# Varying a minibinder against a bacterial S4 domain protein

The target is a bacterial S4 domain protein: MQEYNAFHLRKSKKEIGMKFELNGEFIRLGDLLKAAGLTGTGGEAKQAVQDGLVNVDRKVCTERGHKIRAGQKVQFKDQTIEVVEQAK

The starting design is a minibinder of 92 residues: SLEELEELLDRIREAKKRTVKYIEKYRPKSKRIWKLFRKVYQALTDLRFEVIKYLEEGRGSERIIRAVRRALDRIIGIERRIIERYGLPYIQ

Modelled complex:
């Protein structure tokens, strides 16, 4: 039973998340999407945000300049970015 | 079973891909239609979060499977009604 649960949990986490270490107070949403490699160009990030395909803390965000701070999560398609404070 | 829940997660992923195609097509063409598909996309995203939480907790009872399946079917049904109401072409 535990083996089944561990297997399924690992698969789900592998498909879902990455962490972005924030150095400073915030990163703008469009910059975060580019830095995480979720879009190939700034135009792609702009389009995805304007299309309403990006959520911040599970709420749609259509502003590329929206400030994202440590503790927040950004969702785009099947990817989740957890923004965390940089260690040290 | 957790296997059934994983299958439902895959169905949600595929449904989201189709909804994204409608969003991308209609954002420049019709704000009304775009907003409707955006709501469908958000509902699928919320359901996906719930399913992932169940998987992380190891919870895949038949009651949970039925609830998730019903929710997914309802959301897909809403999307189909939008397509039919506005006479939209099928998008692969």
């Amino acid at each position: 039973m535990q083996e089944y649960n561990a297997f399924h949990l690992r698969k789900s986490k592998k498909e879902i998340g990455m962490k972005f270490e924030l150095n400073g107070e915030f990163i703008r949403l469009g910059d975060l999407l580019k830095a995480a490699g979720l879009t190939g160009t700034g135009g792609e990030a702009k389009q995805a945000v304007q299309d309403g395909l990006v959520n911040v803390d599970r709420k749609v965000c259509t502003e590329r300049g929206h400030k994202i701070r440590a503790g927040q999560k950004v969702q785009f398609k099947d990817q989740t970015i957890e923004v965390v404070e940089q260690a040290k | 079973s957790l296997e059934e829940l994983e299958e439902l997660l895959d169905r949600i992923r595929e449904a989201k891909k189709r909804t994204v195609k409608y969003i991308e097509k209609y954002r420049p063409k019709s704000k009304r239609i775009w907003k409707l598909f955006r709501k469908v996309y958000q509902a699928l995203t919320d359901l996906r979060f719930e399913v992932i939480k169940y998987l992380e907790e190891g919870r895949g009872s038949e009651r949970i499977i039925r609830a998730v399946r019903r929710a997914l079917d309802r959301i897909i049904g809403i999307e189909r009604r939008i397509i039919e109401r506005y006479g939209l072409p099928y998008i692969q």

The binder meets the target with two helices. On the first, V20 and I23 lie against target L53, while R13 and R27 form salt bridges with target D78 and D51, respectively. On the second, W34, R38 and Y41 line the target's stretch from D51 to L53, and R48 and F49 reach target D78, R58 and Q75.

All structures and binding effects here come from a prediction model, and none was measured in a laboratory. Each round makes one replacement in the best design so far, called the reference.

1. Binder R27, on the first helix, hydrogen-bonds to target Q47 and pairs with target D51. Should we worry that R27N might harm binding? Yes, binding is predicted to worsen. The model cannot place this variant reliably, so there are no new contacts to read. Asparagine is short and neutral, and probably cannot reproduce arginine's reach or its attraction to the aspartate.

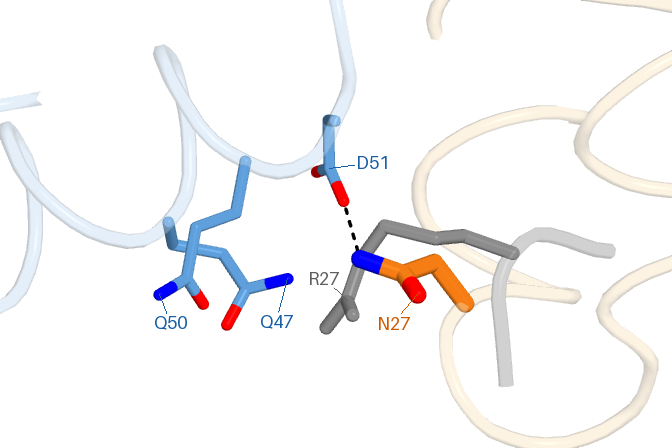
R27N beside target Q47, Q50 and D51, with the old side chain in gray, the new one in orange and target residues in blue. These views use one predicted model apiece and draw its polar contacts as dashes; only those that persist from model to model count as bonds in the text.

2. Binder R38, on the second helix, rests against target G52. Does R38Y tend to improve or spoil binding? In the prediction it spoils it, and the binder's placement becomes uncertain. A rigid ring may fit against this piece of target backbone less easily than a flexible arginine does.

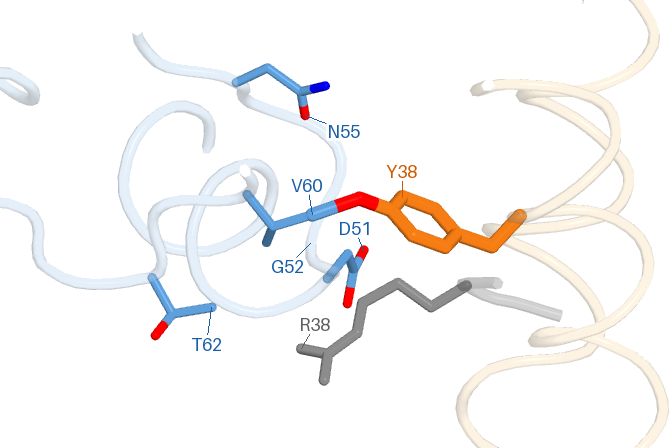
R38Y with target D51, G52, N55, V60 and T62.

3. Binder R27 still engages target Q47 and D51. What is the expected outcome of R27Q? Binding is likely impaired relative to the reference, again without a trustworthy bound arrangement. Glutamine is longer than asparagine, yet both fall short, suggesting that the position needs arginine's charge, its full length, or both.

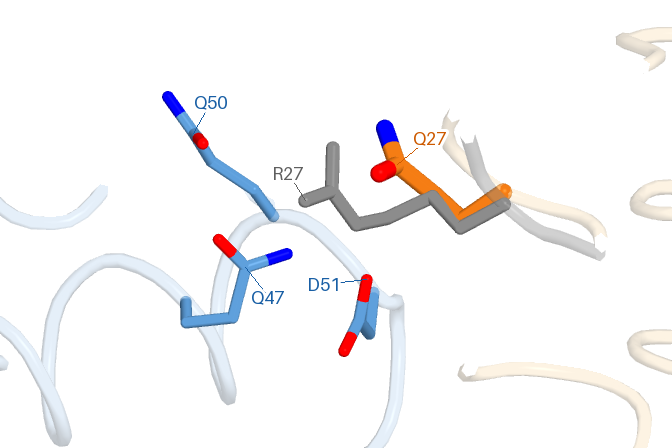
R27Q with target Q47, Q50 and D51.

4. Binder Y41, on the second helix, covers target L53 and hydrogen-bonds to its backbone. Is Y41T cause for concern? Yes, predicted binding weakens, and the model settles on no dependable fit. Threonine keeps a hydroxyl but holds it close to the helix, probably too far back for that bond, and it has no ring to cover the leucine.

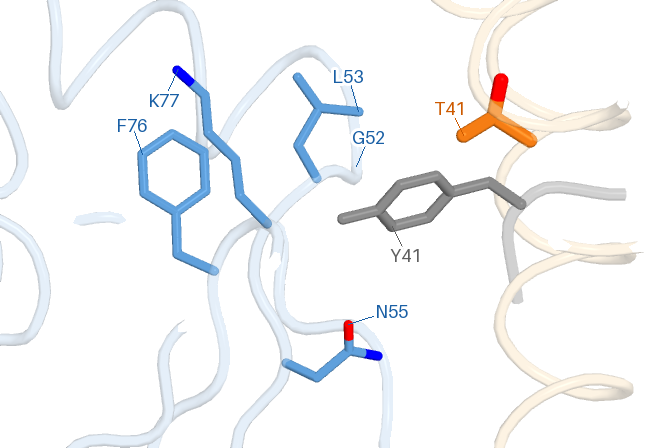
Y41T with target G52, L53, N55, F76 and K77.

5. Binder L55, farther along the second helix, has no consistent partner on the target. Would L55E help or hurt? It seems to do neither in the model, so L55 stays. The glutamate forms a salt bridge with target K14, and binder E24 no longer sits near the similarly charged target D51. Both look favorable, but an exposed charge pair may barely repay the cost of displacing water.

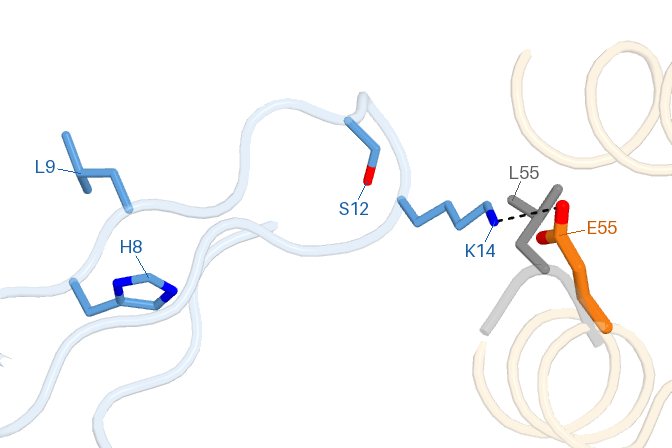
L55E with target H8, L9, S12 and K14.

6. Binder R48, on the second helix, leans on target D78 and forms a salt bridge with it. How should R48Y compare with the reference? Predicted binding improves, and this variant becomes the reference. The tyrosine only grazes target E15, but the binder repositions. Its R27 now lies against target Q47, its R38 meets target D51, and its W34 hydrogen-bonds to the side chain of D51 instead of the backbone. Binder R13 loses its salt bridge to target D78, while binder E24 moves clear of target D51. The benefit may come from this overall fit more than from the ring's own contact.

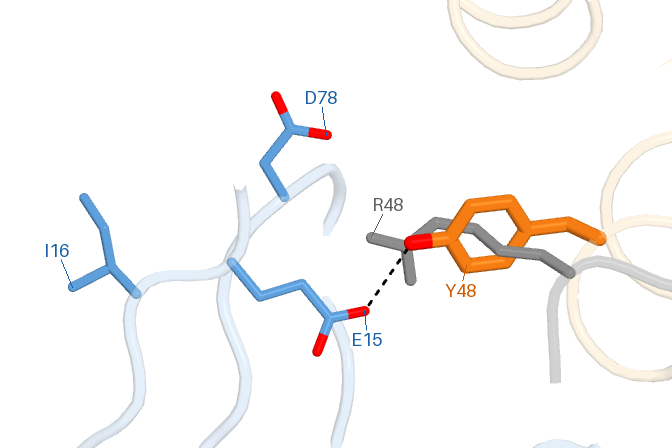
R48Y with target E15, I16 and D78.

7. Binder E6, early in the first helix, makes no lasting contact with the target. Should we be wary of E6Y? Yes, binding is predicted to worsen, so E6 stays. The tyrosine brushes target H8 and the binder sits differently. That new placement may be less favorable, though the contacts do not show why.

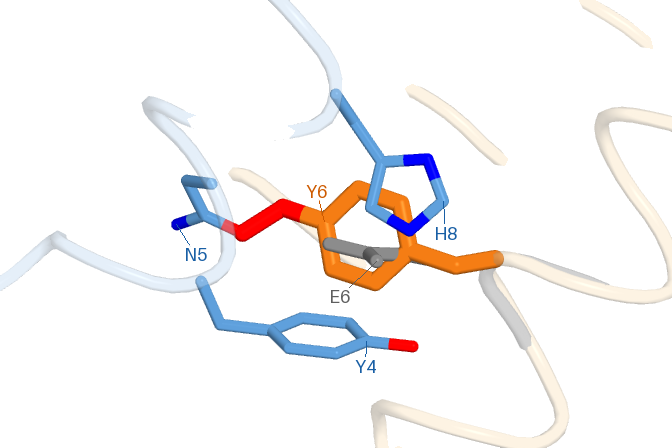
E6Y with target Y4, N5 and H8, the old binder overlaid on the new pose.

8. In the current reference, binder E56 on the second helix forms a salt bridge with target R58. Does E56K tend to strengthen or weaken binding? The model says it weakens it. The lysine finds no stable partner, and the binder moves. Reversing the charge removes an attraction and probably introduces repulsion from the target's nearby basic residues.

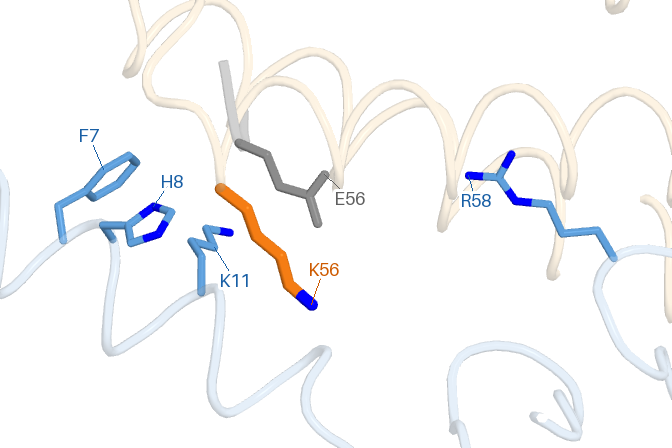
E56K with target F7, H8, K11 and R58.

9. Binder E56 therefore remains paired with target R58. What should we expect from E56D? Predicted binding is comparable to the reference, which keeps E56. The shorter aspartate pairs with target K14 instead. Together with the lysine result, this suggests that negative charge matters more here than the exact partner.

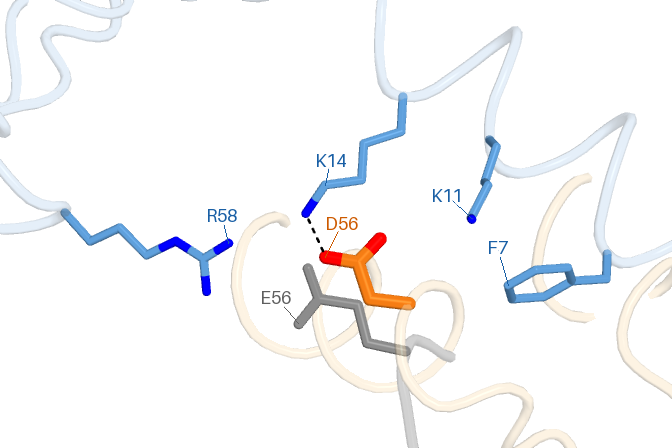
E56D with target F7, K11, K14 and R58.

10. Binder K53, also on the second helix, has no regular contact with the target. Need we fear that K53D will damage binding? No, it is expected to enhance it, and the replacement joins R48Y in the reference. The aspartate forms a salt bridge with target R58. The likely reason for the gain is that a positive group near this arginine gives way to a complementary negative one.

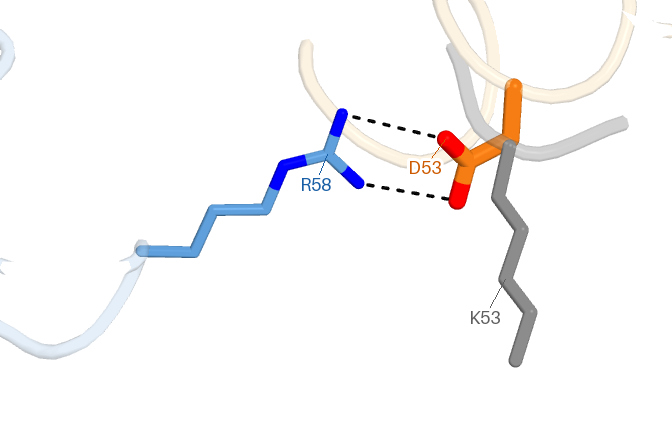
K53D with target R58.

11. Binder Y41 still lies against target L53. Is Y41Q expected to improve the hold on the target or spoil it? It spoils it badly, according to the prediction. Glutamine also reaches target L53, but the binder changes position, bringing its R27 against target D51. Merely touching the leucine appears insufficient, as a flexible polar amide is a poor substitute for a broad aromatic face.

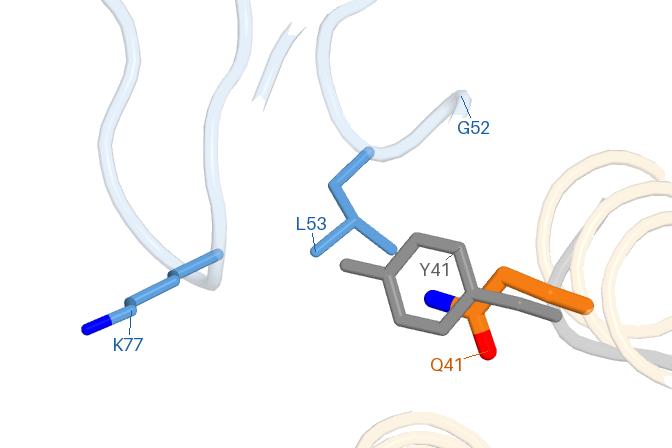
Y41Q with target G52, L53 and K77.

12. Binder E6 now rests against target R10. Where is E6P expected to leave binding? Likely level with the reference, so it is not kept. Proline contacts target H8, the binder shifts, and binder R13 loses its packing and backbone hydrogen bond with target K14. Proline often disrupts helices, but may be tolerated this near the start of one.

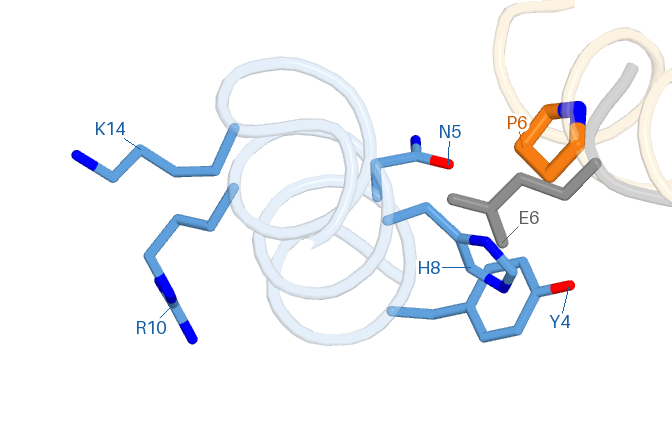
E6P with target Y4, N5, H8, R10 and K14.

13. Binder F49, on the second helix, nestles among target N55, R58 and Q75. Should F49S worry us? Yes, predicted binding falls sharply. Serine retains only the contact with target R58. Binder Q42 gains a contact with target V60, but binder R13 stops packing against target K14, and binder R38 loses a hydrogen bond to the backbone of target Q50. The ring probably fills a space between target side chains that serine is too small to occupy.

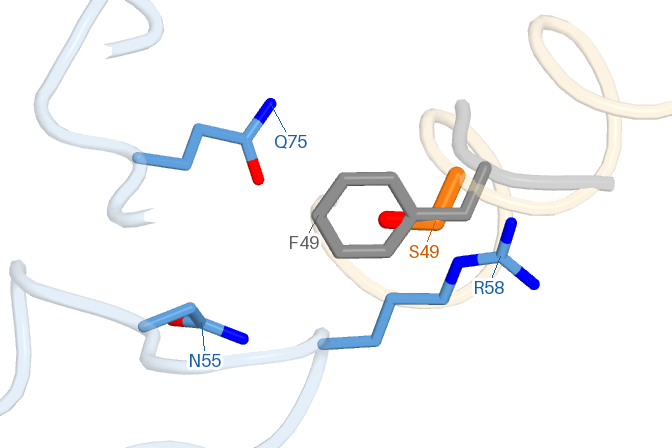
F49S with target N55, R58 and Q75.

14. The reference is unchanged, with binder E6 against target R10. Does E6D tend to help or hinder binding? In the model it does neither, and E6 remains. The aspartate just skims target K14, and binder R13 no longer lies against that lysine. The glutamate's contact with target R10 seems to contribute little.

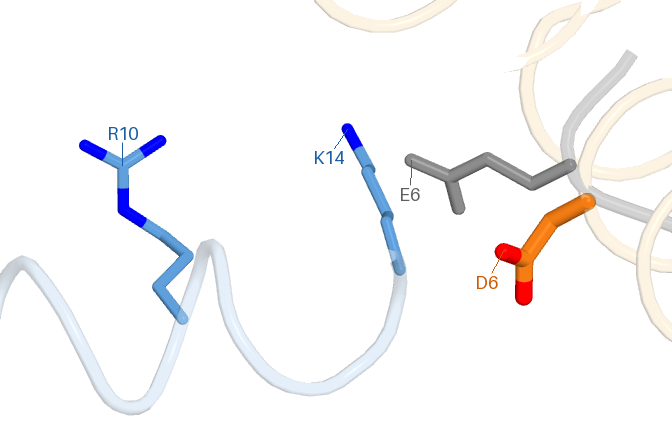
E6D with target R10 and K14.

15. Binder Y41 continues to cover target L53. What is the forecast for Y41T, now that the reference carries R48Y/K53D? Binding is expected to be severely impaired, so Y41 stays. Threonine makes only glancing contact with target G52 and L53, the binder moves, and its R13 lets go of target K14. All the replacements tried here remove the ring, which points to its size and flat surface as the missing features.

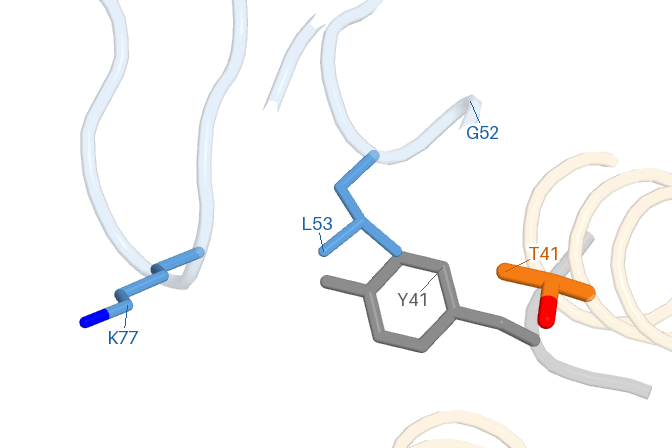
Y41T with target G52, L53 and K77.

16. Binder E6 still touches target R10, as it did not in round 7. Should we worry about E6Y in this reference? No, this time it is predicted to enhance binding, and it is kept. The tyrosine only brushes target K13, but the binder settles differently. Binder K16 hydrogen-bonds to target Q75 and lies along target K77, and binder K17 meets target D78. Meanwhile, binder R13 leaves target K14 and binder I23 leaves target D51. The gain probably comes from the reseated first helix. The two references differ only by K53D, so the effect of E6Y appears to depend on that replacement.

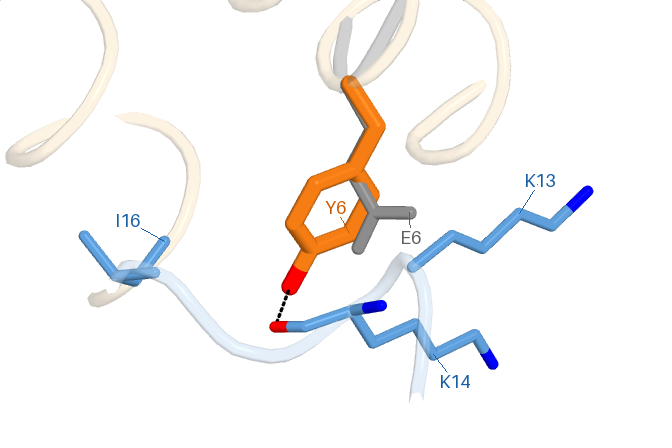
E6Y with target K13, K14 and I16, the old binder overlaid on the new pose.

The best design overall carries E6Y/R48Y/K53D. It is predicted to bind far better than the start, and its interface is modelled with confidence.

Its sequence is: SLEELYELLDRIREAKKRTVKYIEKYRPKSKRIWKLFRKVYQALTDLYFEVIDYLEEGRGSERIIRAVRRALDRIIGIERRIIERYGLPYIQ

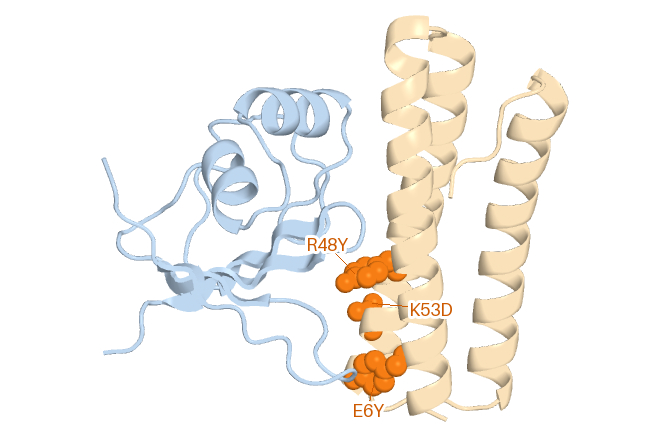
The whole final complex, with the target in pale blue, the binder in pale orange and the side chains of E6Y/R48Y/K53D as orange spheres.

So what does this target want from a binder? The predictions favor aromatic side chains along the second helix. Binder Y41 covers target L53 and K77 and hydrogen-bonds to their backbones, while binder F49 sits among target N55, R58 and Q75. Smaller polar residues at these positions bring the largest predicted losses. Tyrosine is also preferred to arginine at binder position 48, where it ends up against target Q75 and hydrogen-bonded to target T80.

Around those rings, the predictions favor matched charges: a long, positive R27 on the binder for target D51, and a negative D53 for target R58. In the final model, binder R13, K16 and K17 also engage the target around Q75, K77 and D78, and binder V20, I23, W34 and I52 add packing, though no round tests these positions directly.

The predictions argue against shrinking binder Y41 or F49, trading R27 for a neutral amide, or placing tyrosine at binder position 38 or lysine at 56. They favor tyrosine at binder position 6 only with D53 present, so a replacement at the edge of this interface is best judged in the design that will carry it.